Mutational analysis of a nanobody against an Actinomycetes pyridoxamine 5'-phosphate oxidase domain protein

The target is a pyridoxamine 5'-phosphate oxidase N-terminal domain-containing protein from Actinomycetes.

Target sequence: MLPGLDEATSERAERRLRDEHEIWITTVRADGQPQASPVGFLWDGAAFLVLSRPGTPKVRNLTDNAKVALHLDLDRESEDGSVLTLEGVALLDAEPLGTDESAAYVDKYRDVIQGAGLTEEELFAEFSSVVRVRPTRVRFH

Starting nanobody and first reference, numbered sequentially along the chain: QLQLVESGGGLVQAGGSMRLSCAASRNDDNVAYGWHRQAPGKQRELVAKILNTLLKYADSVKGRFTISRDNTKNTVYLQMNSLKVEDTAVYYCAAYYFYTGEQYWGQGTQVTVSS

Modelled complex:
Amino acid sequence: MLPGLDEATSERAERRLRDEHEIWITTVRADGQPQASPVGFLWDGAAFLVLSRPGTPKVRNLTDNAKVALHLDLDRESEDGSVLTLEGVALLDAEPLGTDESAAYVDKYRDVIQGAGLTEEELFAEFSSVVRVRPTRVRFH
Amino acid sequence: QLQLVESGGGLVQAGGSMRLSCAASRNDDNVAYGWHRQAPGKQRELVAKILNTLLKYADSVKGRFTISRDNTKNTVYLQMNSLKVEDTAVYYCAAYYFYTGEQYWGQGTQVTVSS
Repeated sequence: MLPGLDEATSERAERRLRDEHEIWITTVRADGQPQASPVGFLWDGAAFLVLSRPGTPKVRNLTDNAKVALHLDLDRESEDGSVLTLEGVALLDAEPLGTDESAAYVDKYRDVIQGAGLTEEELFAEFSSVVRVRPTRVRFH
Repeated sequence: QLQLVESGGGLVQAGGSMRLSCAASRNDDNVAYGWHRQAPGKQRELVAKILNTLLKYADSVKGRFTISRDNTKNTVYLQMNSLKVEDTAVYYCAAYYFYTGEQYWGQGTQVTVSS
């Protein structure tokens, strides 16, 4: 359940998180400069799982500052819930994905992985940095 | 919207070499790039694909073709060596976005290998 939303509103926002394939993550450099990049993600009902390539700016930034922002693209065709923005705390997790998590991630992205001509093993080898984000504030309107 | 522009094609003698270039309008980390080709009367086929450190090649070009990427120029290259007449085709650059399933294609560049 998303913080600060009633159950019905949280369910509508979480539906977008389950259905949409891309989210923007903003991390902050050591010098204070915010950097935004699009990423794939899995929402598990409590936290975001983001897989990233190691050594990218988003991964480096998290070593010094765990605060992040997330936002979906505008849903211009919606009259309710077109804007979804989140603040959160990120953890760069040294533990590998659990079997259930990796299966759920593949299930969400299966057609895209196959269309790109990749195997599941190749995907996880190239996107091996595990970032977990716990949302702390949500705006959905 | 990502745009892809191929260049470097033309006429070459069998046994020769040629380098194709594909300029991308932006640098994206969530994208695999590839080269495909379509010979007259044949279906389009994958030639080579690159994602970060992962390289894939069609069996018919292994050892002769090399795909590479220069991130500072947002450009993907296909170095073609030991060219054969059967390599004659229109070569297309492609980009495959992992998260949305979107595919972008260049306009194609003709490669003609004469005997």

All structures and changes in binding described here come from computation, not experiment.

1. Asn30Val, in the nanobody's CDR1, decreases predicted affinity. In the reference, Asn30 forms a hydrogen bond to the backbone of target Pro38. Valine has no polar side-chain group to do the same, which may contribute, but the mutant cannot be placed on the target reliably.

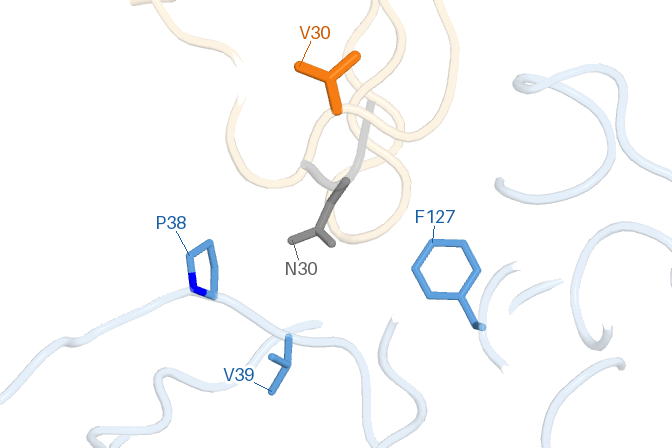
Asn30Val near target Pro38, Val39 and Phe127, with the old side chain in gray, the new one in orange and target residues in blue. Each close-up shows one of several predicted models, with close polar atoms joined by dashes; the text goes by what most predictions agree on, which may be fewer bonds.

2. Thr53Lys, in CDR2, lowers predicted affinity. Thr53 hydrogen-bonds to Glu126 on a target helix, and the mutant has no well-defined binding mode. Although lysine complements the charge of glutamate, its long side chain probably cannot reproduce the close approach of the threonine hydroxyl.

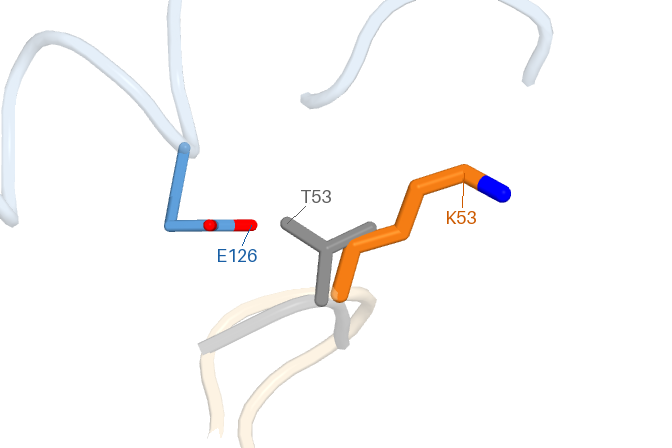
Thr53Lys beside target Glu126.

3. Tyr99His, in CDR3, leaves predicted affinity about the same and is not retained. Tyr99 lies against target His21, Glu22, Val39, Gly40 and Tyr109, whereas histidine keeps only the contact with Gly40. Binder Asp29 also stops packing against target Arg53. The broad footprint of tyrosine therefore seems to bring little net benefit.

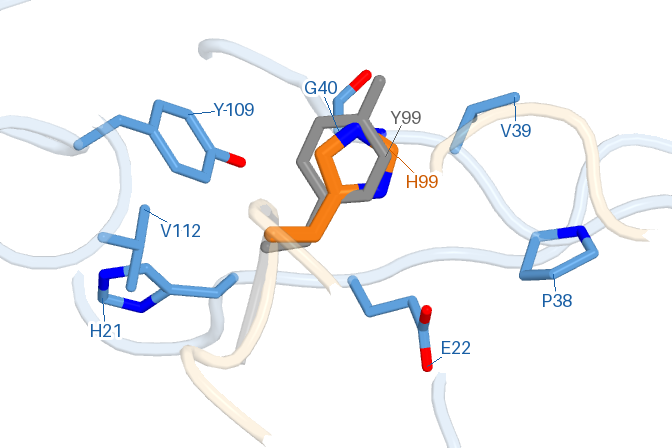
Tyr99His among target His21, Glu22, Val39, Gly40 and Tyr109.

4. With Leu51Asn, in CDR2, predicted affinity decreases. Leu51 rests against target Leu118, Glu126 and Phe127, and no dependable complex is obtained once it is replaced. A polar amide is probably a poor partner for the nonpolar surface formed by Leu118 and Phe127.

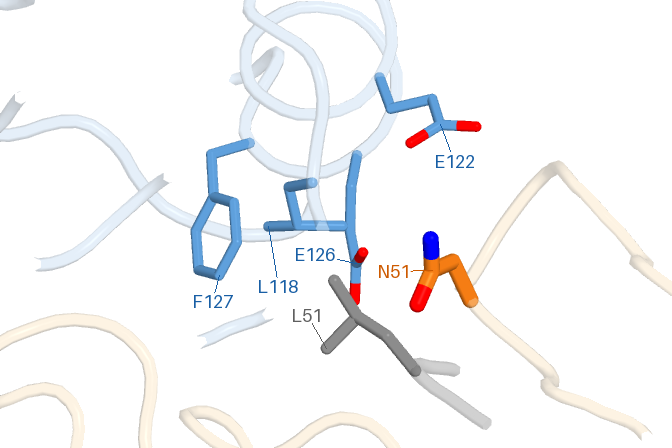
Leu51Asn facing target Leu118, Glu122, Glu126 and Phe127.

5. Phe98Ser, in CDR3, reduces predicted affinity. The phenyl ring contacts target Ala116, Leu118 and Phe127, sharing a hydrophobic patch with binder Leu51. The mutant's placement is uncertain, but a small, polar serine would be expected to cover this patch poorly.

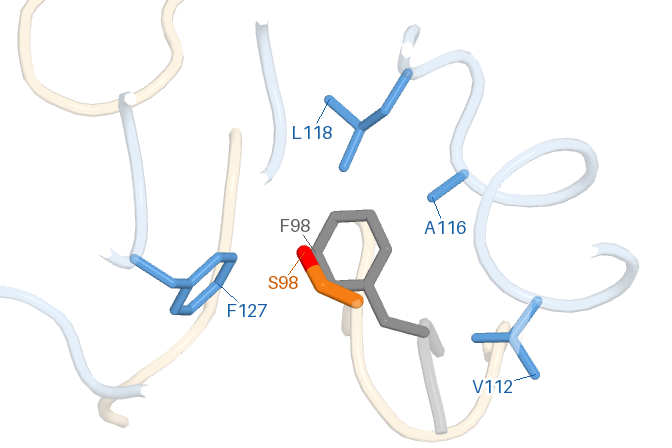
Phe98Ser with target Val112, Ala116, Leu118 and Phe127.

6. Asp29Asn, in CDR1, gives a decrease in predicted affinity. Asp29 lies against Arg53 in a target loop and forms a salt bridge with it. Asparagine has nearly the same shape but is neutral, which points to the lost charge as the cause, although the mutant yields no reliable model of the complex.

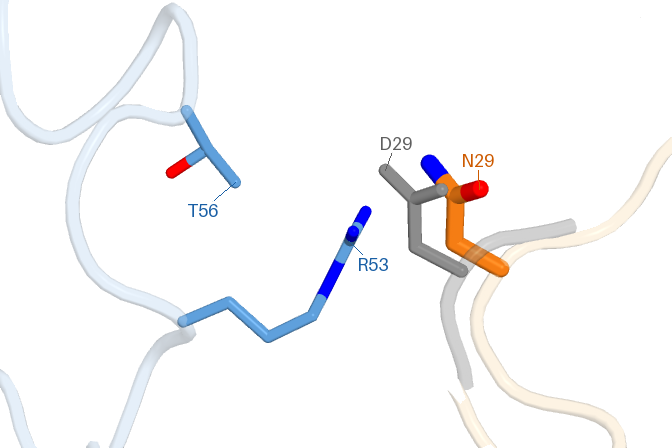
Asp29Asn near target Arg53 and Thr56.

7. For Asn30Ile, predicted affinity decreases. As with valine, the side chain cannot hydrogen-bond to the backbone of target Pro38, and the binding mode is unresolved. The extra carbon does not compensate, suggesting that a branched hydrocarbon is a poor substitute for the amide here.

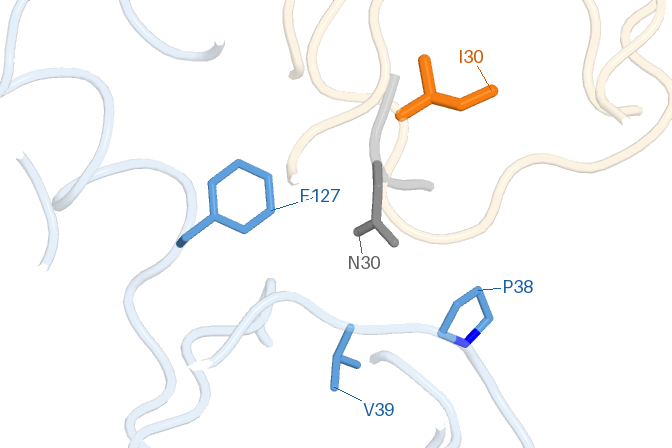
Asn30Ile next to target Pro38, Val39 and Phe127.

8. Leu51Lys decreases predicted affinity. The packing of leucine against target Leu118, Glu126 and Phe127 gives way to a poorly defined complex. Lysine could in principle pair with Glu126, but this result and that of Leu51Asn suggest that nonpolar contact matters more at this position.

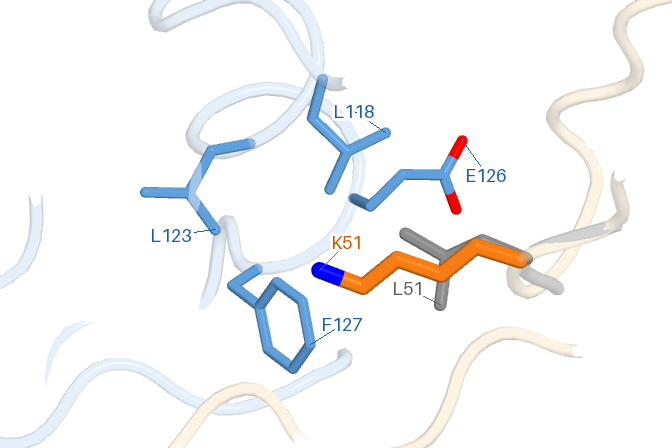
Leu51Lys, superimposed on the reference pose, with target Leu118, Leu123, Glu126 and Phe127.

9. Asn52Asp, in CDR2, lowers predicted affinity. Asn52 sits against target Arg53 and hydrogen-bonds to target Glu126, while the mutant's contacts cannot be assigned with confidence. Aspartate lacks the amide's hydrogen-bond donor and may be repelled by Glu126, plausibly outweighing any attraction to Arg53.

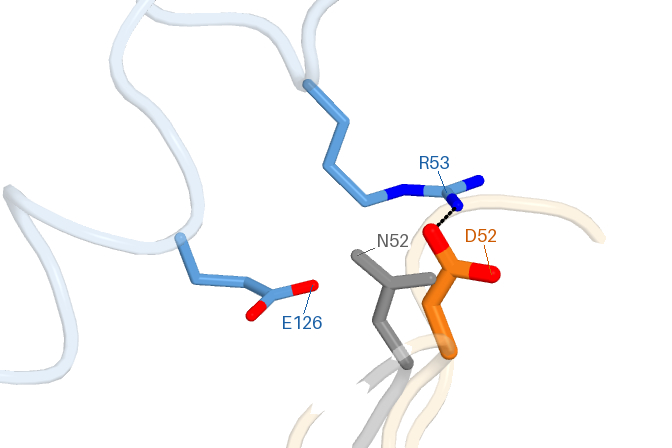
Asn52Asp alongside target Arg53 and Glu126.

10. Asp29Glu has little effect on predicted affinity, and the reference stands. The longer side chain exchanges the packing and salt bridge with target Arg53 for a salt bridge with target Lys58. Taken with Asp29Asn, this suggests that negative charge matters more than side-chain length or the identity of the basic partner.

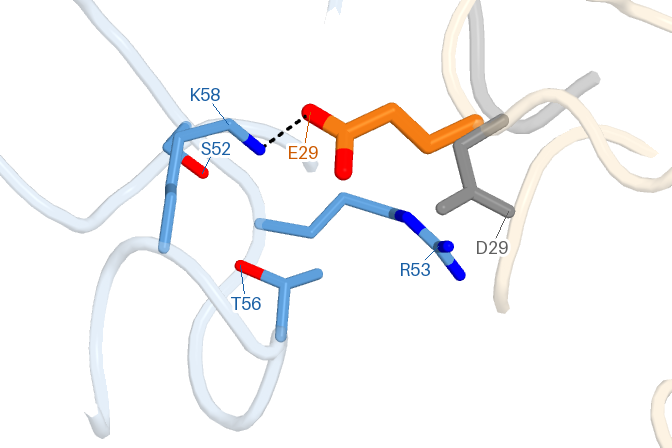
Asp29Glu with target Ser52, Arg53, Thr56 and Lys58.

11. Phe98Leu increases predicted affinity, and this mutant becomes the reference. Where phenylalanine meets target Ala116, Leu118 and Phe127, leucine packs against Phe127 alone, so the contacts do not explain the gain. One possibility is that a smaller side chain that remains hydrophobic fits the patch more easily.

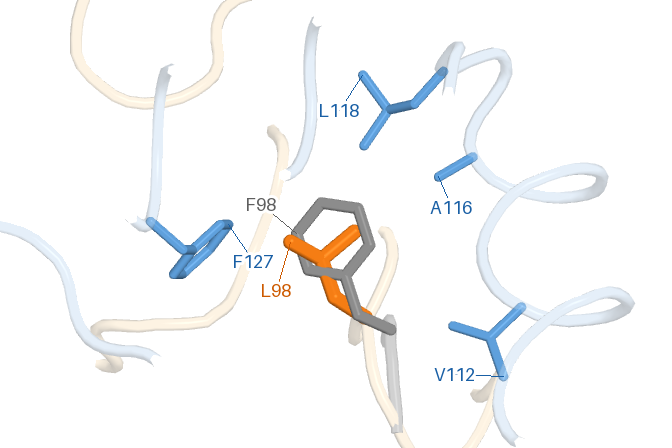
Phe98Leu facing target Val112, Ala116, Leu118 and Phe127.

12. With Tyr99Asn, predicted affinity increases, and the mutation joins Phe98Leu in the reference. Tyrosine in this background contacts target Val39, Gly40 and Tyr109. Asparagine lies against target Glu22 and Val39 and hydrogen-bonds to Glu22 and to the backbone of Pro38 and Gly40. A compact amide, able both to donate and to accept, appears well matched to the main chain in and beside this target strand. Changes elsewhere may contribute: binder Leu98 reaches target Val112, binder Gln103 bonds to the backbone of target Gly115, and binder Asn52 trades its hydrogen bond with the target Glu126 side chain for one with Arg53.

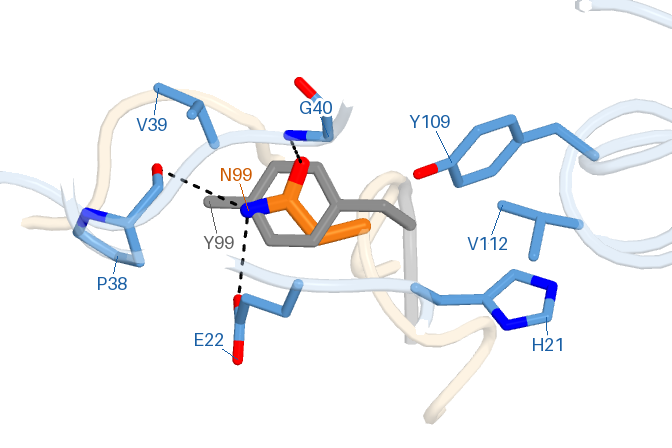
Tyr99Asn among target Glu22, Pro38, Val39, Gly40 and Tyr109.

13. Gln103Ile, in CDR3, leaves predicted affinity essentially unchanged and is not carried forward. The hydrogen bond from glutamine to the backbone of target Gly115 disappears, and isoleucine only grazes that residue. This bond thus appears dispensable.

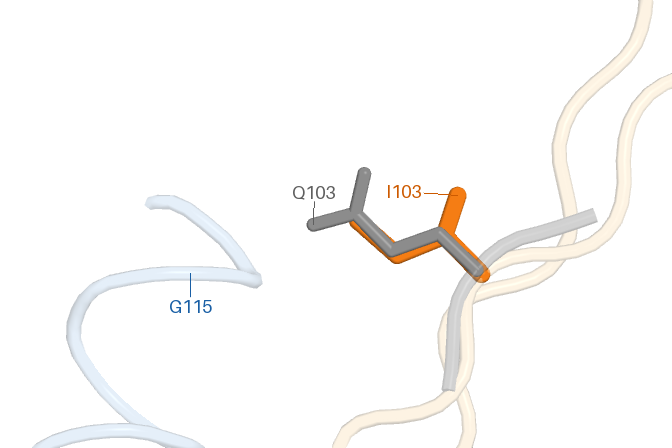
Gln103Ile beside target Gly115.

14. Leu98Asn causes a large decrease in predicted affinity. In the current reference, Leu98 nestles against target Val112, Leu118 and Phe127, whereas the mutant finds no convincing position on the target. Because asparagine is close to leucine in size, polarity is the likely problem, in agreement with Phe98Ser.

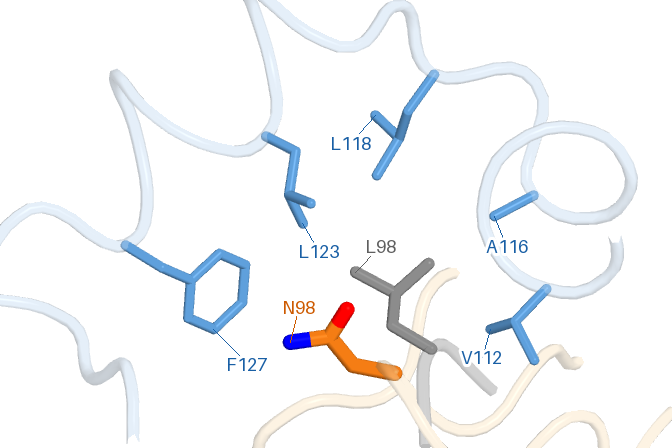
Leu98Asn near target Val112, Ala116, Leu118, Leu123 and Phe127.

15. For Leu98Ile, predicted affinity is about level with the reference, so leucine stays. Isoleucine keeps the contact with target Phe127 but not those with Val112 and Leu118. Binder Asp29 loses the salt bridge it makes with target Lys58 in this reference, and binder Asn52 and Asn99 lose hydrogen bonds to the target backbone at Glu126 and Pro38, respectively. The contacts do not show why these losses cost so little, though retained hydrophobicity may be what counts most.

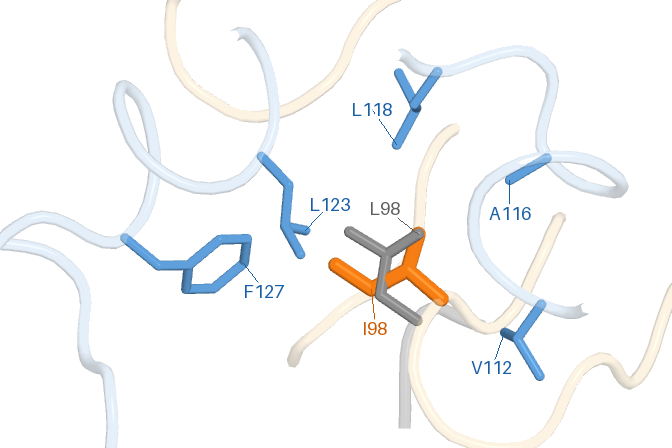
Leu98Ile with target Val112, Leu118 and Phe127.

16. Asn30Leu decreases predicted affinity. Asn30 now rests against target Phe127, and leucine keeps that contact while adding target Val39. However, binder Asn99 loses its own packing against Val39 and its hydrogen bonds to the backbone of target Pro38 and Gly40, and binder Arg69 comes close to the like-charged target Arg53. Leucine seems to gain contact at the expense of Asn99, and it fares like the other aliphatic residues tried here.

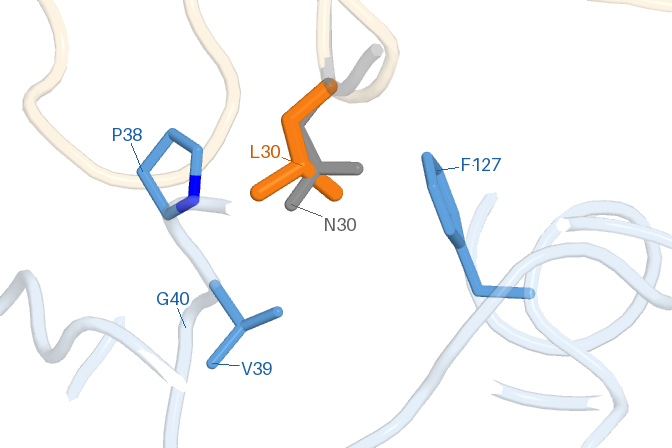
Asn30Leu next to target Pro38, Val39, Gly40 and Phe127.

17. With Thr53Gly, predicted affinity decreases sharply. Thr53 hydrogen-bonds to target Glu126 through both its side chain and its backbone, while glycine makes only marginal contact. The losses spread to the links between binder Asp29 and target Lys58, binder Asn52 and the target Glu126 backbone, and binder Leu98 and target Val112. Besides removing the hydroxyl, glycine may loosen CDR2 and so unsettle the wider interface.

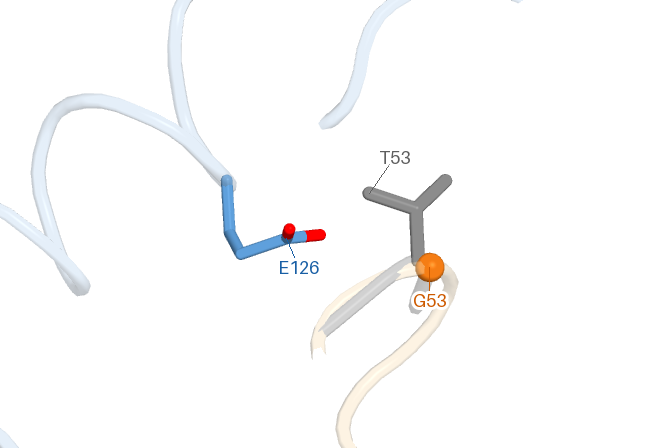
Thr53Gly alongside target Glu126.

The best design of the series is Phe98Leu+Tyr99Asn. Its predicted affinity is much higher than that of the starting nanobody, and its interface is modelled with moderate confidence.

Final sequence: QLQLVESGGGLVQAGGSMRLSCAASRNDDNVAYGWHRQAPGKQRELVAKILNTLLKYADSVKGRFTISRDNTKNTVYLQMNSLKVEDTAVYYCAAYYLNTGEQYWGQGTQVTVSS

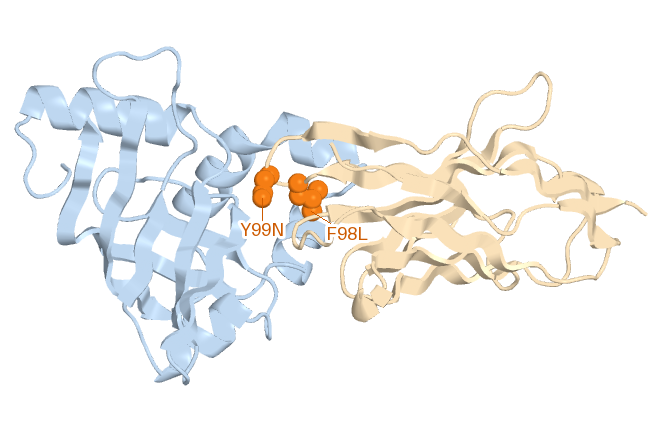
The whole final complex, with the target in pale blue, the nanobody in pale orange and the side chains of Phe98Leu+Tyr99Asn as orange spheres.

The predictions favor a binder that covers the hydrophobic patch around target Leu118 and Phe127 with nonpolar side chains at positions 51 and 98. Leucine suits both. At 98, isoleucine does about as well and phenylalanine less well. Around this patch, the models prefer short polar side chains: Thr53 to hold target Glu126, Asn52 to link target Arg53 and the Glu126 backbone, and Asn99 to engage target Glu22 and the backbone of Pro38 and Gly40. Binder position 29 is best kept acidic, as aspartate or glutamate, within reach of target Arg53 or Lys58, and position 30 is best kept as asparagine. Position 103 tolerates the loss of its hydrogen bond.

On the binder, the predictions argue against polar or charged residues at 51, polar residues at 98, aliphatic residues at 30, a neutral amide at 29, a negative charge at 52, and lysine or glycine at 53. At 98 and 99, they favor compact side chains matched to the local chemistry of the target over the larger aromatic rings.